# Fitting an antibody Fv to a HicA family toxin

The site on this bacterial type II toxin-antitoxin system HicA family toxin posed a problem of mixed chemistry. A helix, neighboring strands and loops placed lysines, arginines and acidic residues beside aromatic and aliphatic ones. A binder had to cover the nonpolar surface while accommodating the charges around it.

Target sequence: MKSYSSREVIKALQADGWYQVNVVGSHHQFKHPTKKGRVTVKHPDKDIPRKTLDSIERQSGLRFR

Starting Fv: VH: QVQLVQSGAEVKKPGASVKVSCKASGYTFTDYGMNWVRQAPGQGLEWMGNILIIIGRTNYNEKFKNRVTMTRDTSTSTVYMELSSLRSEDTAVYYCARFGQKGFAYWGQGTLVTVSS VL: DIVMTQSPDSLAVSLGERATINCKSSQSDGDSDSASPFLTWYQQKPGQPPKLLIYWASNRASGVPDRFSGSGSGTDFTLTISSLQAEDVAVYYCQNRPSDRWTFGGGTKVEIK

Structure prediction before any mutation:
């Protein structure tokens, strides 16, 4: 199972049409034109824990496998 | 320097399929999405769909979703677009274009696909 | 079905004069933050791929002369060429992502009067 950095996850989100709307501390928040809610990514993070990546998957609808 | 190089022109008969390649260089291939846009002679630009390279997820324009397949090969930094059941109205120049967050800044040179009997 | 409508379809402008191109979305593409994160303008010359001019409604892309400017928000957007030059003869397209698909306007051909 591949690990992902916050840099890679943010790039994937942006390429899928998520755009940054806020930064609070190290937490970057993203919205999407057609999906409800926000995705939050702690950045920088060289190796996102699997539980955190699972949360990002649920929020974004993307699968990082 | 970012470069997108597409495969050469194709002549096809109605009912056939075409597969156009787009080879990327000069950047981290998995950081971006690749979009396909076509332009019929004398007509405007039409978005066909995209592929998110790092995970292979595709999103297709409803008009094409039953006939288009987009894939990528990360080992060769190449994206493919295949359009099946070709019709004469599919005659167009097909472009690949990279997106990350600031519009489609980099485009391939275009691939002319001619569909004629 | 979200439509991007450009006007006019064609435009003839004297050298050194202002050219104005309008783009209207049938629906707003953003949330209440009023940013237009996907409203984009392209220039296309015959036999060439489109060239990015403006992203996020008003930001010039690298290497684009400052005579090109974008403005607008919500559903109404404008590309302005403040002093038309001979090399600006082209077709101009707006683009937006009001849903999960990218949508282009129909194009505006700019010619020298």

Numbering is sequential along each chain, rather than following an antibody scheme. Binder residues are marked VH or VL, and unmarked residues belong to the target. All structures and changes in binding were computed, and none was checked by measurement. Each trial was compared with the working design, initially the starting Fv.

## Trial 1: VH L52Y and VH G100A

Predicted affinity decreased sharply. VH Leu52 had rested against Ala15, Asp16 and Leu62, while VH Gly100 grazed Gln14 and Ala15. The variant could not be placed reliably on the target. Both mutations added bulk near Ala15, so crowding was plausible, and neither was kept.

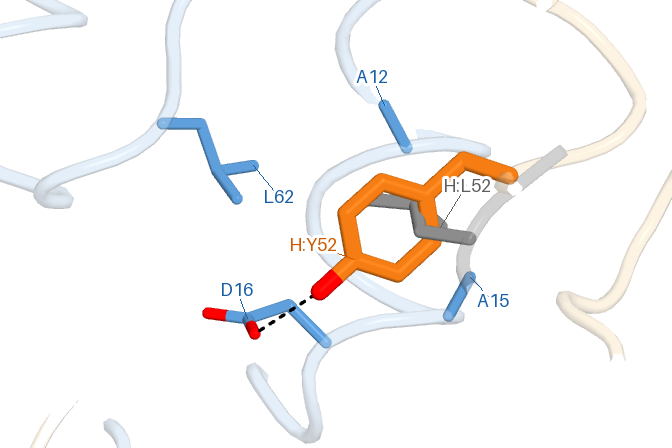
VH L52Y near Ala15, Asp16 and Leu62, with the old side chain gray, the new one orange and target residues blue. Throughout, dashed lines are the polar contacts of just the one model drawn; the text goes by what most predictions agree on, which may be fewer bonds.

## Trial 2: VH D31A and VL D100Y

The predicted effect was strongly negative. VH Asp31 had formed a salt bridge with Arg7 and lain against Lys11, and VL Asp100 had hydrogen-bonded to His32 and Thr34. No dependable complex emerged. Removing carboxylates from these polar partners may have been costly, and the pair was dropped.

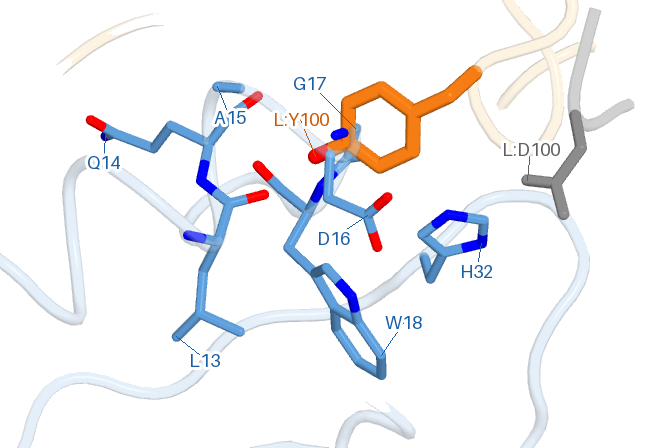
VL D100Y, superimposed on the earlier pose, near Asp16, Gly17, Trp18 and His32.

## Trial 3: VL G30Y and VL S34F

Predicted binding was greatly improved. Neither original CDR-L1 residue had made lasting contact. VL Tyr30 now met Thr34, and VL Phe34 covered Tyr19, Lys31, His32 and Pro33. Backbone hydrogen bonds appeared between VL Asp31 and Pro33 and from VH Gln101 to Tyr19, although VL Asp100 lost its bond to His32.

The rings probably buried previously unused surface, with their separate contributions unresolved. Both mutations entered the working design.

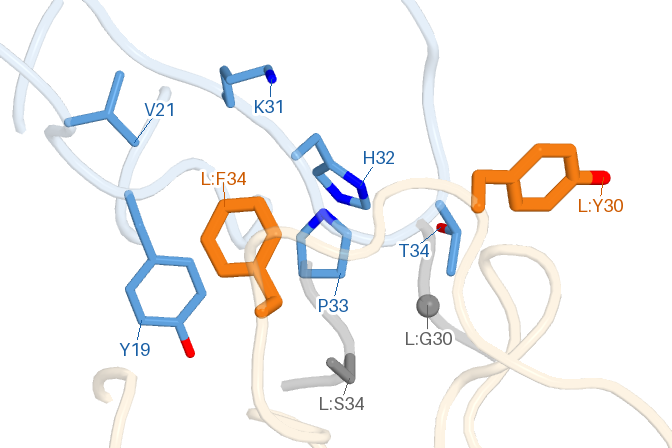
VL S34F and VL G30Y near Tyr19, Lys31, His32, Pro33 and Thr34, with the old binder superimposed on the new pose.

## Trial 4: VH D31H and VL F34W

This pair caused a large decrease in predicted affinity, left the pose uncertain and was discarded. Histidine removed the negative charge that VH Asp31 had offered Arg7, as alanine had earlier. Tryptophan may also have been too large for the place VL Phe34 occupied beside Tyr19 and Pro33.

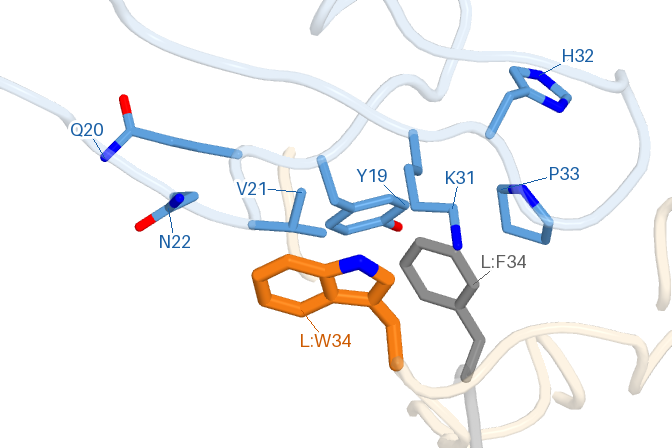
VL F34W, superimposed on the earlier pose, near Tyr19, Val21, Lys31 and Pro33.

## Trial 5: VH Q101P and VL Y30G

Predicted binding was much reduced. VH Gln101 had lain against Gln14 and Tyr19, hydrogen-bonding to the Trp18 backbone and, through its own backbone, to Tyr19. Proline lacks both the side-chain amide and the backbone NH, while glycine removed the VL ring that touched Thr34. Either loss could have mattered, but no reliable pose was obtained. Neither mutation was retained.

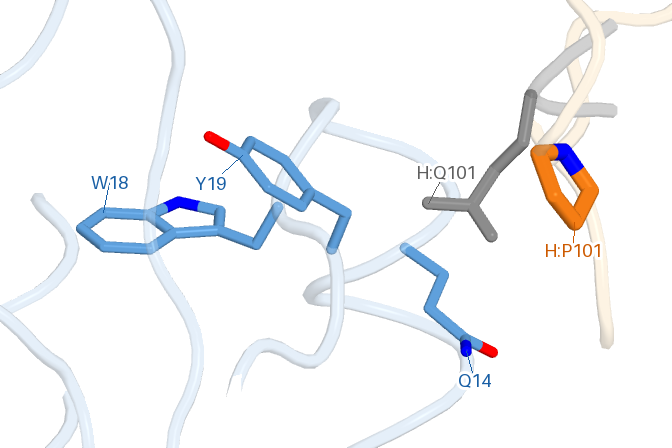
VH Q101P beside Gln14, Trp18 and Tyr19.

## Trial 6: VL D31E and VL F38W

Predicted affinity decreased substantially. VL Glu31 kept the backbone bond to Pro33 but lost the salt bridge to Lys31, suggesting that reach mattered as well as charge. VL Trp38 still touched Gly17 and Pro33, but gave up the phenylalanine's contacts with Tyr19 and His32. VH Gln101 and VL Pro37 also left Tyr19. The working design stood.

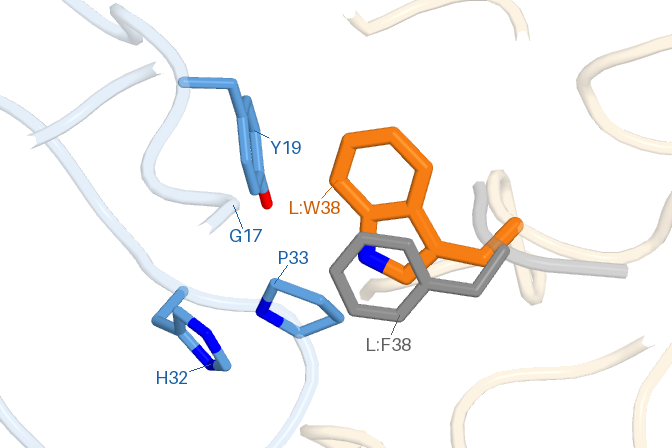
VL F38W among Gly17, Tyr19, His32 and Pro33.

## Trial 7: VL D31K and VL P37V

The pair had a large negative predicted effect and was set aside. VL Lys31 lost the aspartate's salt bridge and backbone bond, only brushing Pro33, Lys35 and Lys36. A positive charge probably suited this lysine-rich surface poorly. VL Val37 kept the proline's contact with Tyr19 but not with Pro33, and VH Gln101 lost its backbone bond to Tyr19.

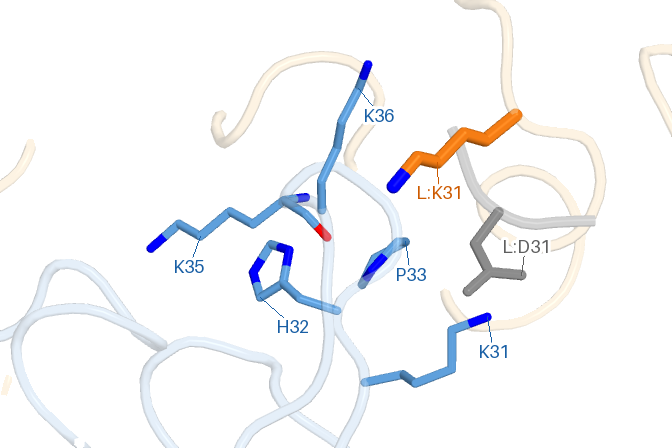
VL D31K near the target's Lys31, Pro33, Lys35 and Lys36.

## Trial 8: VH I54R and VL D33N

Predicted binding was severely reduced. VH Ile54 had sat against Glu8 and Ala12, and VL Asp33 had paired with Lys31. Arginine brought a long, charged side chain to a packing position, while asparagine neutralized a salt-bridge partner. With no trustworthy pose, the cause remained open, and both were dropped.

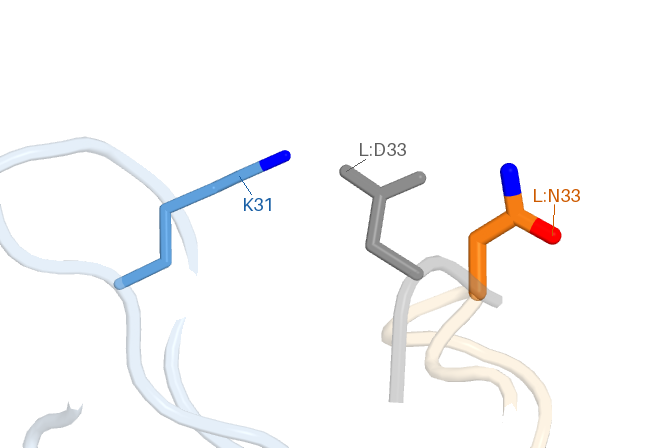
VL D33N, superimposed on the earlier pose, beside Lys31.

## Trial 9: VH L52H and VL F38K

Predicted affinity decreased markedly, and the Fv had no well-defined placement. Histidine put a polar ring where VH Leu52 had met Ala15 and Asp16. Lysine replaced the VL Phe38 ring that had covered Gly17, Tyr19, His32 and Pro33. Both plausibly disrupted nonpolar packing, and neither was carried forward.

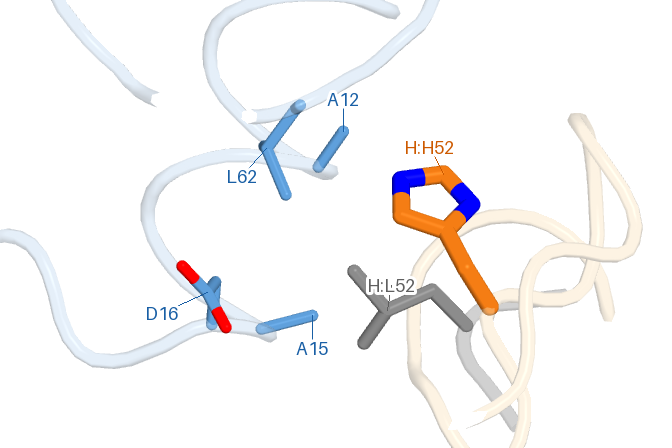
VH L52H, superimposed on the earlier pose, near Ala15, Asp16 and Leu62.

## Trial 10: VH G33A and VH I54L

The predicted effect was positive. VH Ala33, like the glycine, only skimmed Ala15. VH Leu54 kept the Glu8 contact and exchanged Ala12 for Tyr4, which VH Ile55 ceased to touch, while VH Leu52 regained Leu62. These modest shifts may have improved the hydrophobic fit, though they did not clearly explain the gain. The working design took both mutations.

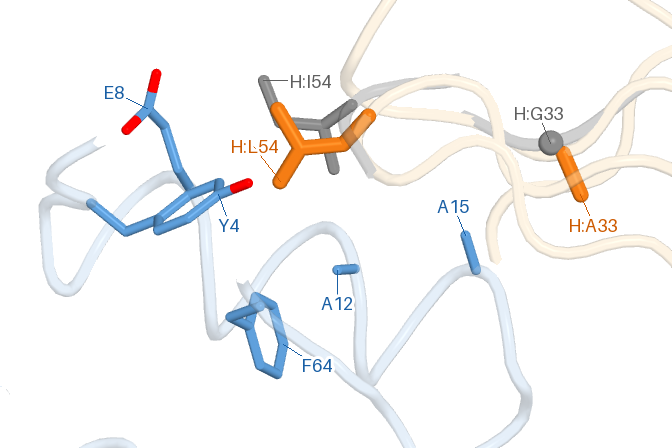
VH I54L and VH G33A near Tyr4, Glu8, Ala12 and Ala15.

## Trial 11: VH R57N and VH G103P

Predicted affinity increased. VH Arg57 had touched Leu62 but held its positive charge near Lys35. Asparagine removed that likely repulsion and hydrogen-bonded to the Arg63 backbone. VH Pro103, like the glycine, made no lasting contact, but may have stiffened CDR-H3.

VH Ala33 settled against Ala15, VH Ile55 against Tyr4 and VH Phe99 against Gly17, while VL Phe34 and VL Pro37 left Tyr19. Both mutations were kept, and neither could be credited alone.

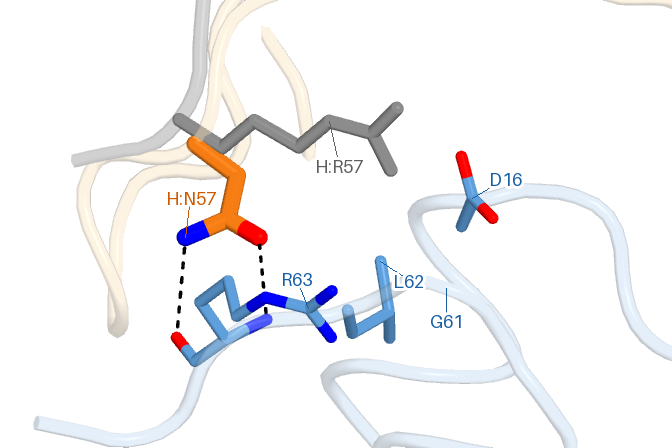
VH R57N near Asp16, Leu62 and Arg63.

## Trial 12: VH Q101V and VL D31L

Predicted binding was reduced. VH Val101 only grazed Gln14, losing the glutamine's packing and backbone bond with Tyr19. VL Leu31 touched Lys36 and made a backbone bond with Pro33, but could not form a salt bridge with Lys31. VL Asp33 also lost its bridge to Arg38. The new contacts apparently did not repay these losses, so the working design remained.

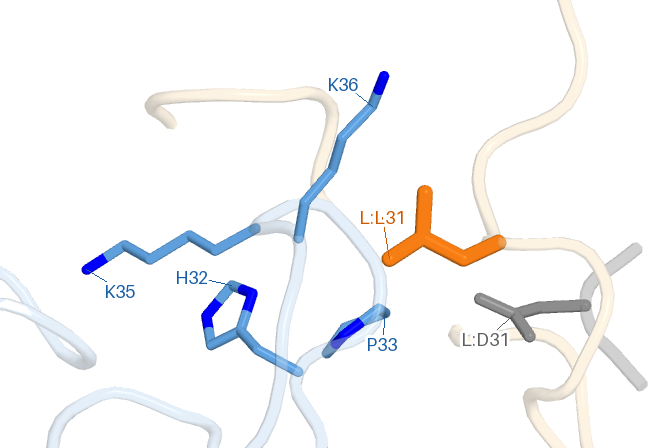
VL D31L near Pro33, Lys35 and Lys36, with the old binder superimposed on the new pose.

## Trial 13: VH A33W and VL F38M

The predicted effect was strongly negative, with no credible pose. VH Ala33 had sat directly against Ala15, probably leaving little room for an indole. Methionine meanwhile removed the flat face that VL Phe38 had presented to Tyr19 and Pro33. Both mutations were abandoned.

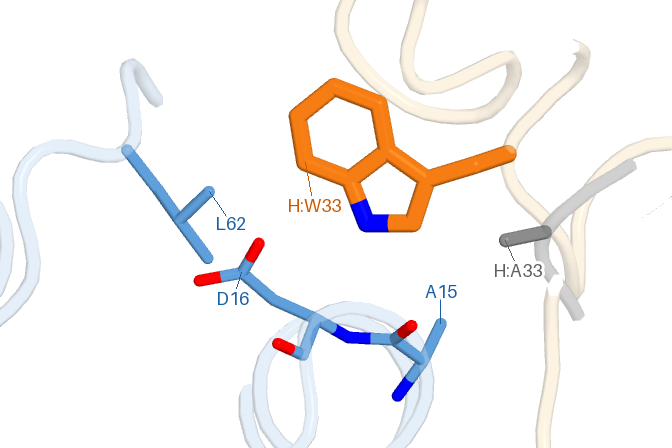
VH A33W beside Ala15, Asp16 and Leu62.

## Trial 14: VH L52Y and VL F34L

Predicted affinity decreased steeply, and the variant, whose placement was uncertain, was dropped. A ring at VH position 52 had now accompanied a large loss with every partner tried, suggesting that leucine better fitted Ala15, Asp16 and Leu62. VL Leu34 also lacked the aromatic surface that had spanned Val21, Lys31, His32 and Pro33.

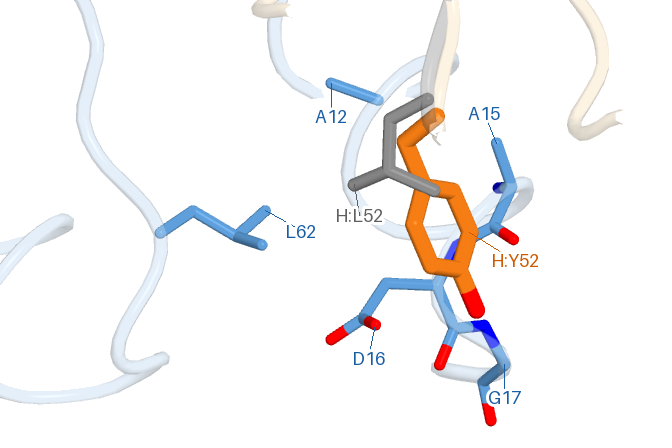
VH L52Y, superimposed on the earlier pose, near Ala15, Asp16, Gly17 and Leu62.

## Trial 15: VH A33L and VL R97H

Predicted binding was greatly reduced. Even leucine may have overfilled the space between VH position 33 and Ala15. VL Arg97 had lain along Pro33 and Thr34, which a shorter histidine might not reach. No reliable complex was available to distinguish these explanations, and neither mutation was kept.

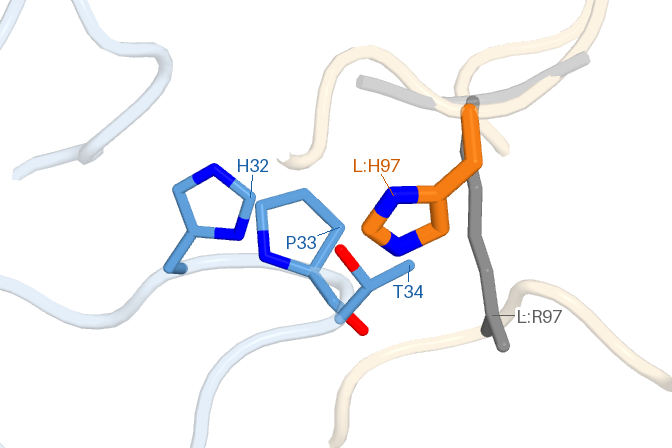
VL R97H, superimposed on the earlier pose, beside His32, Pro33 and Thr34.

## Trial 16: VH A33W and VL R97F

Predicted affinity decreased sharply, again without a dependable pose. Tryptophan once more replaced the methyl group facing Ala15, and phenylalanine replaced the flexible VL arginine beside Pro33 and Thr34. Because both VL Arg97 replacements came with a bulky VH residue 33, the arginine's own importance stayed unresolved. The working design was unchanged.

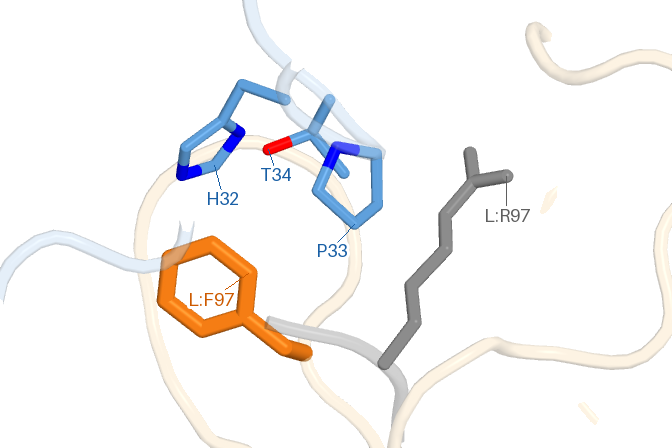
VL R97F, superimposed on the earlier pose, beside His32, Pro33 and Thr34.

## The final design and what the target favors

The best design came from trial 11 and carried VH G33A, I54L, R57N and G103P with VL G30Y and S34F. Its interface was modelled with confidence, and predicted binding was greatly improved over the start.

Final Fv: VH: QVQLVQSGAEVKKPGASVKVSCKASGYTFTDYAMNWVRQAPGQGLEWMGNILILIGNTNYNEKFKNRVTMTRDTSTSTVYMELSSLRSEDTAVYYCARFGQKPFAYWGQGTLVTVSS VL: DIVMTQSPDSLAVSLGERATINCKSSQSDYDSDFASPFLTWYQQKPGQPPKLLIYWASNRASGVPDRFSGSGSGTDFTLTISSLQAEDVAVYYCQNRPSDRWTFGGGTKVEIK

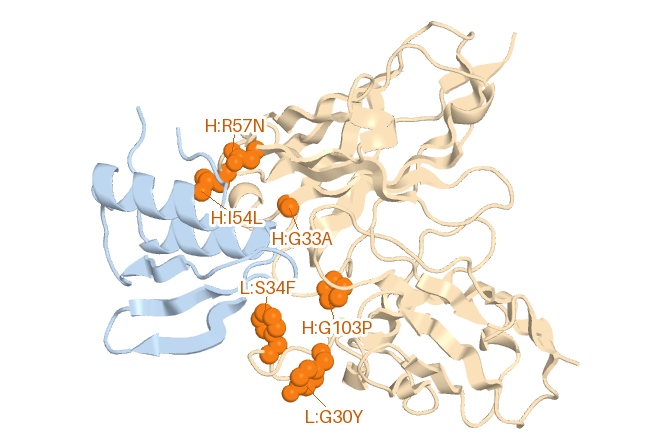
The final complex, with the target pale blue, the binder pale orange and side chains that differ from the start as orange spheres.

Mutations always came in pairs, so preferences at single positions were inferences. On the VH side, the predictions favored a small residue at 33 against Ala15, with VH Phe99 alongside, and aliphatic residues at 52, 54 and 55 over Tyr4, Glu8, Ala15, Leu62 and Phe64. They also favored neutral asparagine at VH 57 for the Arg63 backbone and glutamine at VH 101 for Gln14 and Tyr19.

On the VL side, they favored phenylalanines at 34 and 38 across Tyr19, Val21, His32 and Pro33. VL Tyr30 arrived with a large predicted gain, though it held no steady contact in the final model. Aspartates suited the basic rim, with VH Asp31 facing Arg7, VL Asp31 facing Lys31, and VL Asp33 facing Lys31 and Arg38.

The predictions argued against adding bulk near Ala15, replacing either VL phenylalanine, lengthening or neutralizing the salt-bridging aspartates, and placing positive charge near Lys31 or Lys35.